# Nanobody mutations at the interface with an archaeal L7Ae family protein

The target was an archaeal protein of the ribosomal L7Ae/L30e/S12e/Gadd45 family.

Target sequence: MAKAQDKTVKDIKALLEKKKILIGTKTTLKALRAGKLAKAFLAINCSEATKEDLRHYTTGSSVEVVQTHLNSEELGVVCKKSFTVSLLGVLK

Starting nanobody (VHH), numbered sequentially along the chain: QVQLVESGGGLVQPGGRLRLSCAASGFTDDLLVAQWYRQSPGTERELVAAILYIDDSTDYGDSVKGRFTISRDNAKTTVYLEMNSLKPEDTATYYCSASRYGEKYWGRGTQVTVSS

All structures and binding effects described here were computed, not measured.

## The CDR loops and the surface around target E74

Next to the starting design, the D59K/Y101F candidate was predicted to bind worse. Binder D59 in CDR2 had only grazed target K80, K81 and S82, whereas Y101 in CDR3 had rested against target Q5 and L70 and hydrogen-bonded to D6. The candidate could not be placed reliably. Losing the tyrosine hydroxyl or bringing a lysine near the target's lysines could each have been responsible.

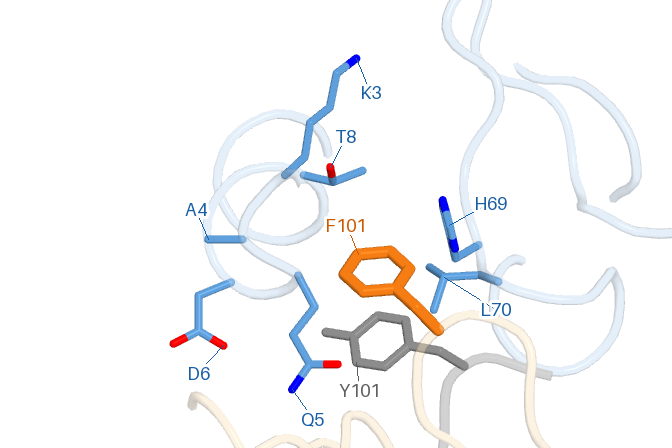
Y101F near target Q5, D6, H69 and L70, with the old side chain in gray, the new one in orange and target residues in blue. Each close-up shows one of several predicted models, with close polar atoms joined by dashes; a bond that most other predictions lack is treated as absent in the text.

L32W with R100H produced looser predicted binding than the incumbent, still the starting design. Binder L32 in CDR1 had lain against target L70 and E74, while R100 in CDR3 had only brushed that glutamate. No dependable model of the new complex emerged. Tryptophan may have been too bulky for the leucine's space, although the pair did not separate the two effects.

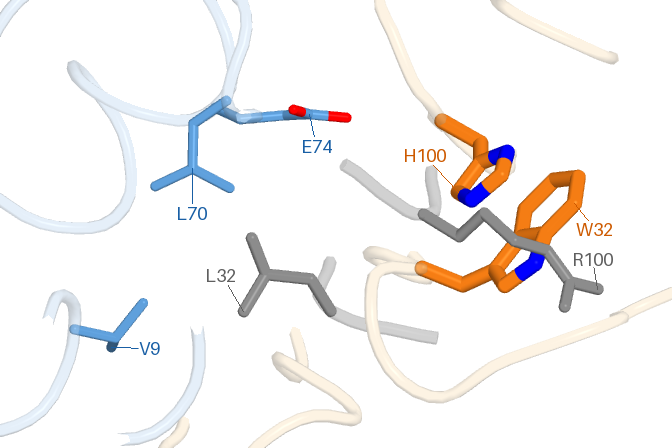
L32W and R100H with target V9, L70 and E74.

For Y53F with E103Q, the prediction was better binding, and this candidate became the incumbent. Neither binder position, 53 in CDR2 or 103 in CDR3, held a persistent target contact before or after. Binder K104, already salt-bridged to target E73, now also packed against it. Removing a negative charge may have suited a loop that faced target E73 and E74, but direct contacts did not explain the gain.

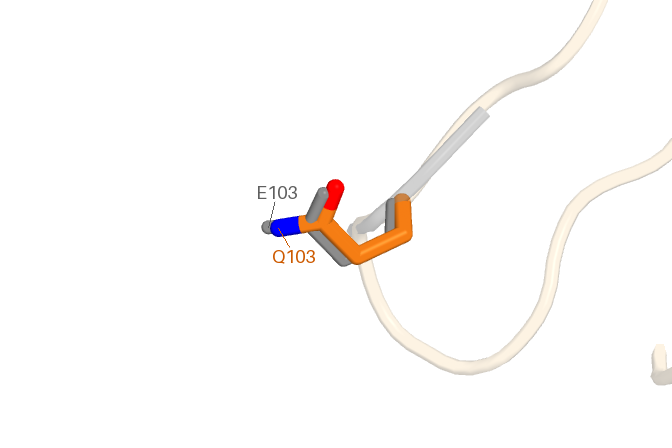
E103Q, with no target residue near enough to be drawn.

Against the incumbent, the L32I/L52V candidate was predicted to bind far worse. Binder L32 had contacted target L70 and E74, and L52 in CDR2 had sat against target K13 and V78. The candidate's binding mode was unresolved. Both replacements were hydrophobic but branched closer to the backbone, and valine was also shorter, suggesting that shape or reach mattered at one or both sites.

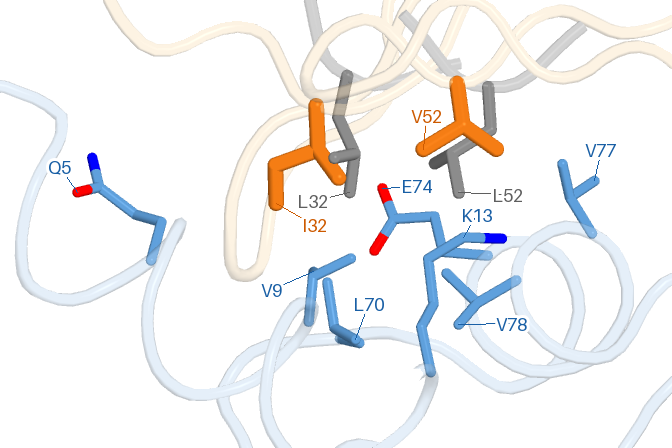
L32I and L52V among target V9, K13, L70, E74, V77 and V78.

D30Y together with Y101R gave much looser computed binding than the incumbent. Binder D30 in CDR1 had scarcely reached target K3. Binder Y101 had been far more engaged, packing against target Q5 and L70 and hydrogen-bonding to D6, including its backbone. With no reliable structure for the candidate, the lost aromatic residue was a plausible but unproven cause.

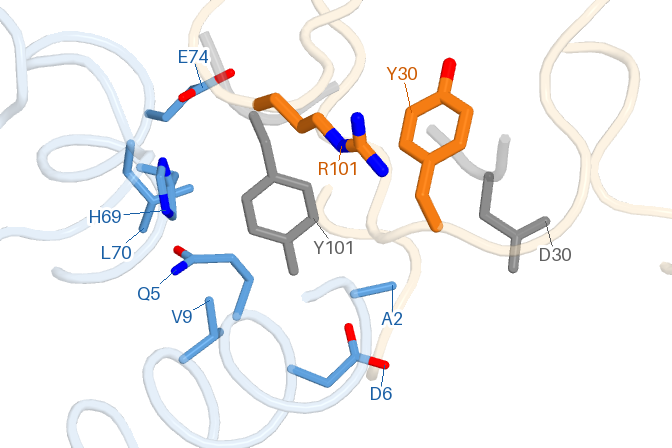
Y101R and D30Y with target A2, Q5, D6, L70 and E74.

The outcome for K104S in CDR3 was likely better binding, and the mutation was carried forward. The binder's lysine had packed against target E73 and formed a salt bridge with it. Serine instead hydrogen-bonded to target N71, while binder L32 lost its contact with target L70. Exposed salt bridges often contribute little because water competes for both charges, so a short polar group may have been less costly to hold in place.

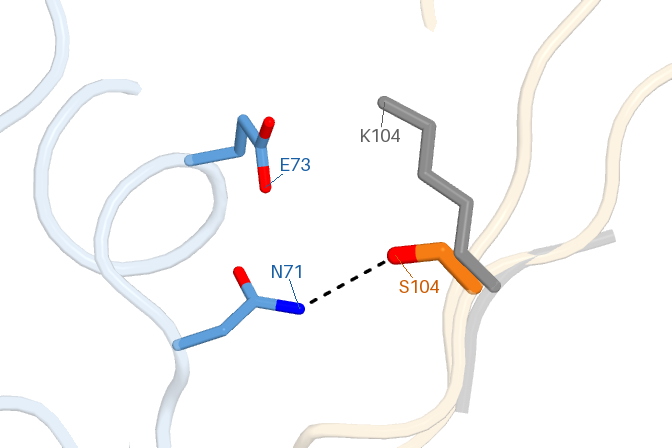
K104S beside target N71 and E73.

Relative to the new incumbent, the V33F/Y101H candidate was expected to bind far worse. Binder V33 in CDR1 had fitted against target E74 and V77, and binder Y101 had contacted target D6 and L70, with a hydrogen bond to the aspartate. The new contacts could not be assigned. Phenylalanine may have crowded the target helix, or histidine may have fallen short of target D6.

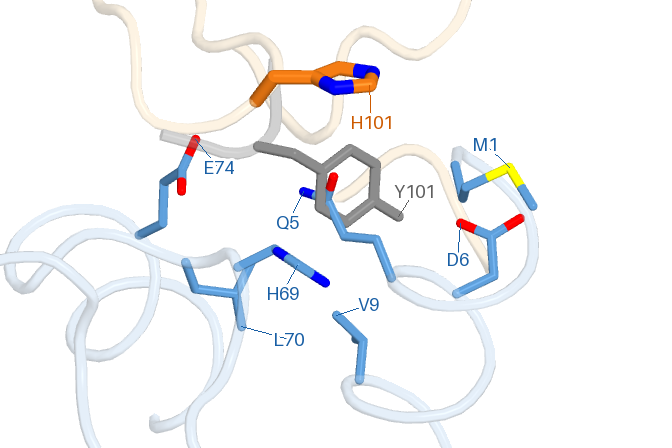
Y101H with target Q5, D6, H69, L70 and E74.

## The target's N-terminal helix and the interface rim

L52S alone produced much looser predicted binding than the incumbent. The binder's leucine had touched target V9, K13 and V78, spanning the N-terminal helix and the helix bearing E74. The serine candidate had no well-defined placement. As the only mutation, it implicated position 52 directly, probably because a small polar side chain could not cover this nonpolar patch.

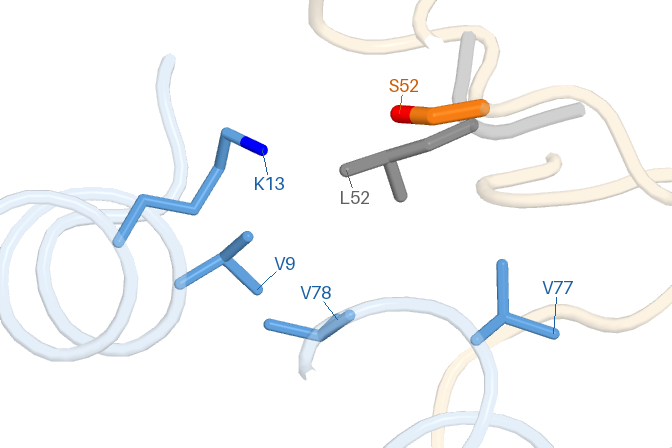
L52S, laid onto the earlier design's pose, with target V9, K13, V77 and V78.

For I51W with I54W, both in CDR2, the prediction was far worse binding than the incumbent's. Binder I51 had only skimmed target V77, whereas I54 had nestled against target D6, V9 and K10. No trustworthy complex was obtained. A large indole ring might have collided with the helix at position 54 or distorted the nanobody itself at position 51.

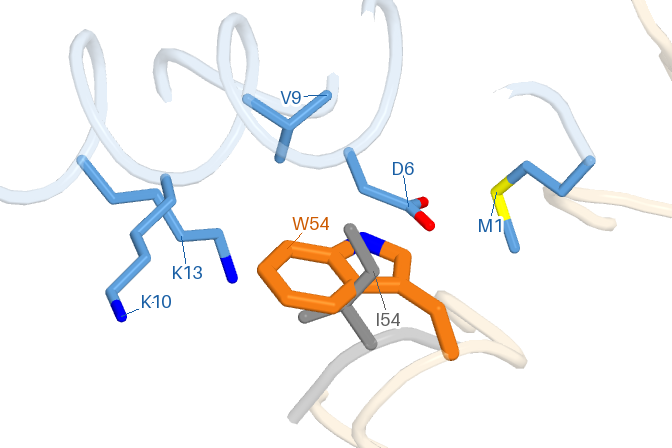
I54W with target M1, D6, V9, K10 and K13.

Next to the incumbent, the T58E candidate was predicted to bind about equally well, and it was not retained. Threonine and glutamate at this CDR2 position both made only marginal contact with target K80. No salt bridge appeared, which suggested that placing an opposite charge in the general vicinity of a lysine was not enough.

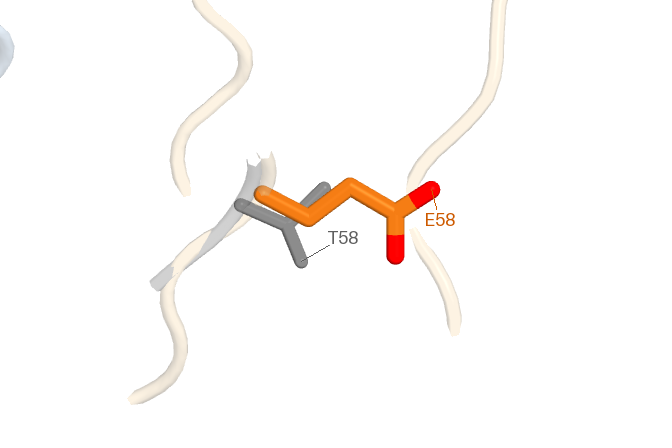
T58E, with no target residue within drawing distance.

R100H on its own gave roughly equivalent computed binding, leaving the incumbent unchanged. Histidine, like arginine before it, merely brushed target E74. This tolerance pointed to L32W as the likelier source of the loss in the earlier L32W/R100H pair, although the surrounding sequence had since changed.

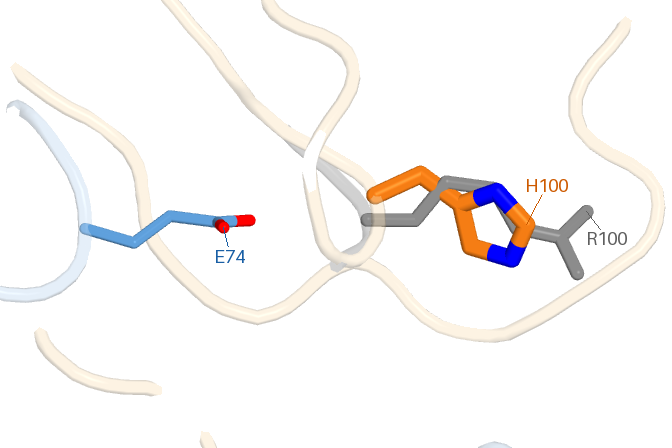
R100H beside target E74.

The outcome for L52V with D55E was likely far worse binding than the incumbent's. Binder L52 had covered target V9, K13 and V78, and D55 in CDR2 had both packed against and salt-bridged to that lysine. The candidate could not be positioned with confidence. Each mutation preserved chemical class while altering length, so the fit around target K13 appeared sensitive to geometry.

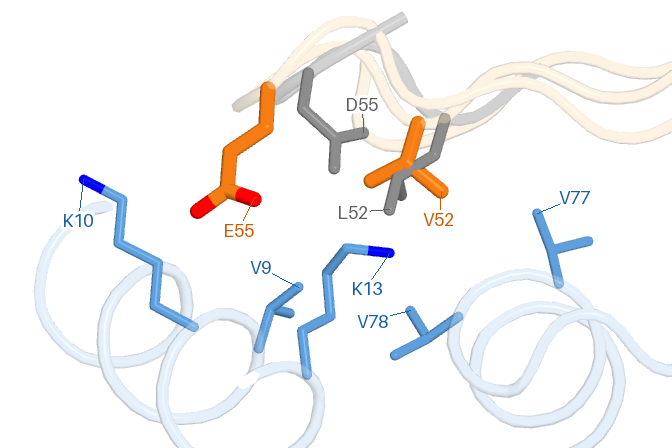
L52V and D55E with target V9, K10, K13, V77 and V78.

Compared with the incumbent, the I54D/Y101N candidate was predicted to bind worse. Binder position 54 exchanged its packing against target D6, V9 and K10 for a salt bridge to K13. Binder N101 lost the tyrosine's contacts with target D6 and L70 and only grazed H69 and E74. Elsewhere, binder S57 gained a hydrogen bond to target K80, but binder L52 left target K13 and binder S99 lost its bond to target E74. The new polar contacts apparently did not repay these losses.

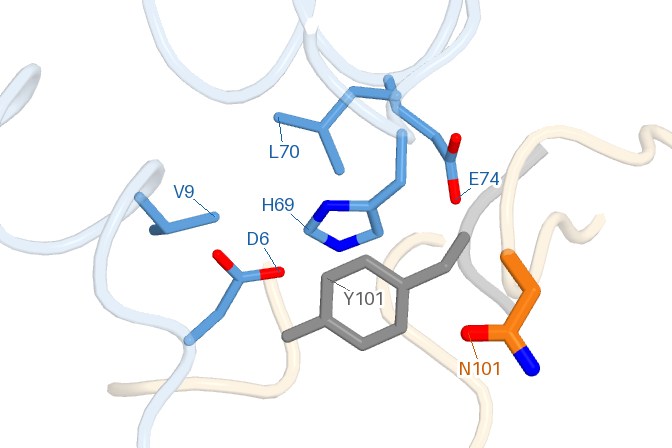
Y101N with target D6, V9, H69, L70 and E74.

I54L combined with R100A produced much tighter predicted binding, and both mutations entered the incumbent. Binder L54 met target D6, V9 and K10, as isoleucine had, and binder A100 remained at the fringe of target E74. Some contacts disappeared: the hydrogen bond from binder S99 to target E74, the packing of binder Y101 against target L70, and a backbone bond between binder G102 and target H69. The contacts therefore did not account for the gain. Leucine may have matched the helix surface better, or alanine may have relieved the loop of a flexible, largely unused charge.

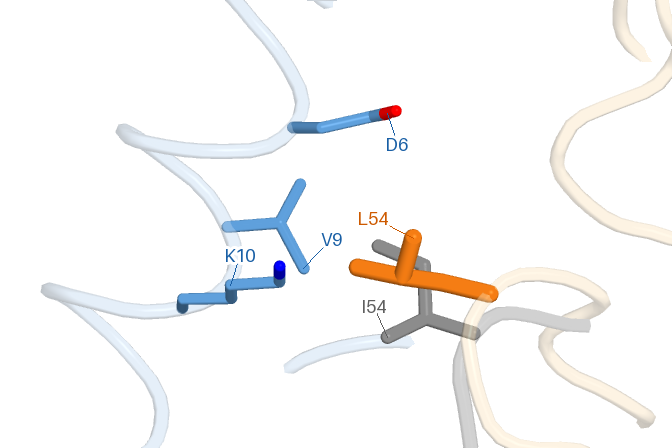
I54L against target D6, V9 and K10.

For L54I with S104K, which restored two starting residues, the prediction was far worse binding than the new incumbent's. Binder I54 kept target D6 and V9 but lost K10. Binder K104 replaced the serine's hydrogen bonds to target N71 and E73 with packing and a salt bridge at E73. Binder Y101 shifted its packing from target D6 to L70, and binder T58 gained a backbone hydrogen bond to target K80. The result agreed with the earlier preference for serine at 104 but did not isolate the leucine's contribution.

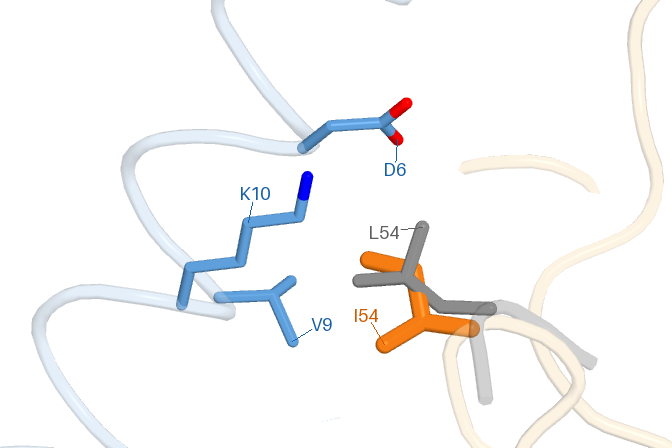
L54I against target D6, V9 and K10.

## The target's K80–S82 loop and the surface facing CDR3

Next to the incumbent, the S57I/D59T candidate was expected to bind worse. In CDR2, S57 had lightly touched target K13 and K80, and D59 had rested against K80. Binder I57 took over that lysine contact, binder T59 met target S82, and binder L54 lost target K10. Removing an acidic residue beside a lysine-rich loop, or displacing CDR2 from the helix, may have outweighed the new packing.

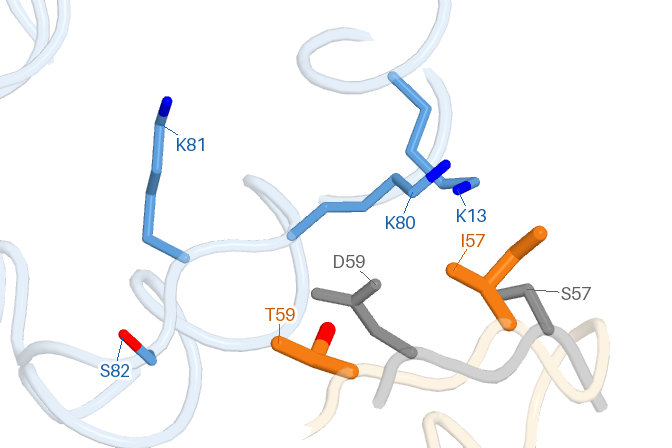
D59T and S57I with target K13, K80, K81 and S82.

S57I paired with A100V gave much looser modelled binding than the incumbent. Binder I57 again lay against target K80, while V100, like alanine, hardly reached target E74. Binder S99 regained its hydrogen bond to target E74, and binder Y101 added contacts with target L70 and the D6 backbone. These additions did not explain the decline. S57I was common to this candidate and the preceding one, but it was never tested alone.

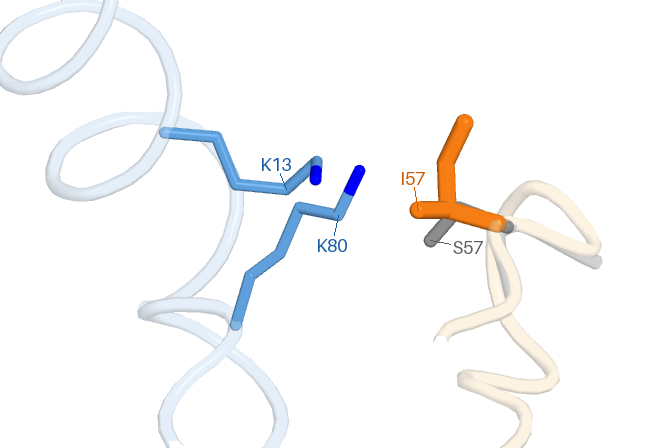
S57I with target K13 and K80.

The outcome for L54E with Y101N was likely far worse binding than the incumbent's. Binder E54 kept target V9 and formed a salt bridge with K13, but gave up D6 and K10. Binder Y101 had packed against target A2, Q5 and D6 and hydrogen-bonded to D6 and, through the backbone, E74; asparagine made only glancing contacts. Binder L32 gained target V9, while binder L52 lost target K13. As with I54D/Y101N, a new salt bridge seemed a poor exchange for the lost packing.

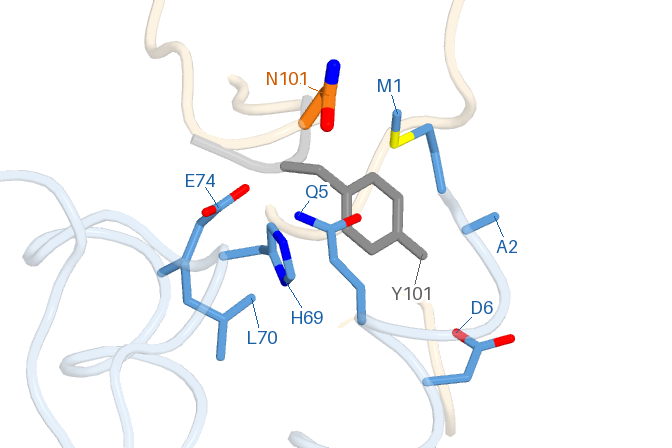
Y101N with target M1, A2, Q5, D6, H69 and E74.

Against the incumbent, the A100R/Y101N candidate was predicted to bind worse. Binder R100 made a backbone hydrogen bond to target E74, which alanine had only brushed. Binder N101 again lacked the tyrosine's packing and hydrogen bonds, and just skimmed target Q5, H69 and E74. With binder L54 intact, the loss was consistent with a role for the tyrosine, although the restored arginine may have contributed.

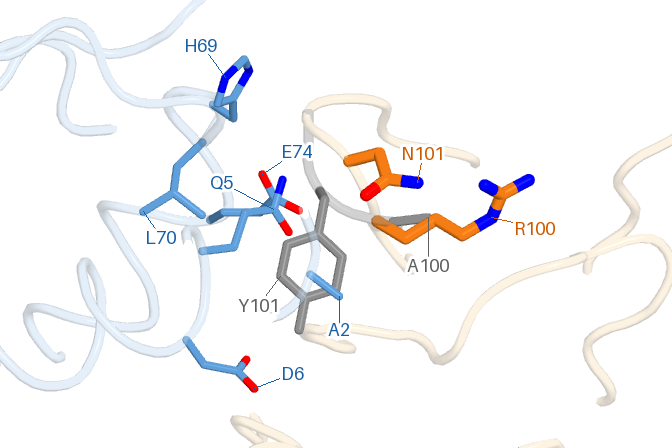
Y101N and A100R with target A2, Q5, D6, H69, L70 and E74.

## The interface as a whole

The best design carried Y53F, I54L, R100A, E103Q and K104S. It was predicted to bind far better than the starting nanobody, and its interface was modelled with confidence.

Final sequence: QVQLVESGGGLVQPGGRLRLSCAASGFTDDLLVAQWYRQSPGTERELVAAILFLDDSTDYGDSVKGRFTISRDNAKTTVYLEMNSLKPEDTATYYCSASAYGQSYWGRGTQVTVSS

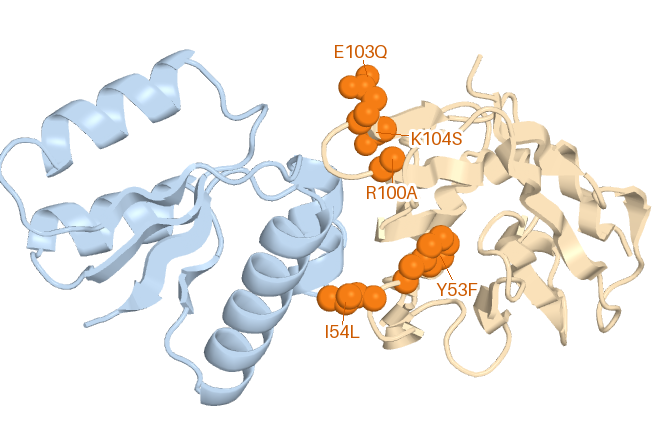
The whole final complex, with the target in pale blue, the binder in pale orange and side chains that differ from the start as orange spheres.

The predictions favored medium-sized aliphatic side chains against the two contacted target helices. Binder L52 spanned target K13 and V78 and had the clearest individual support, while binder L54 covered target D6, V9 and K10. Binder L32, V33, Q35, A50 and S99 lined the surface formed by target E74 and V77. At the edge, binder D59 met target K80, and framework L47 met target S82.

The favored polar contacts came from binder D55, salt-bridged to target K13, and from CDR3. There, Y101 combined packing on the target's N-terminal helix with a hydrogen bond to target D6, the G102 backbone bonded to target N71 and E74, and a short serine at 104 bonded to target N71 and E73. Every candidate that replaced Y101 had weaker predicted binding, though each carried a second mutation. Likewise, binder F53 with Q103, and L54 with A100, were supported only as pairs.

The predictions disfavored serine at binder position 52 and lysine at 104. On the weaker evidence of paired mutations, they also argued against large aromatics at 32, 33, 51 and 54, valine at 52, acidic residues at 54, isoleucine at 57, and replacement of D55 or D59. Overall, they favored closely fitted nonpolar packing, a retained CDR3 tyrosine and short hydrogen-bonding groups over added bulk or extra salt bridges.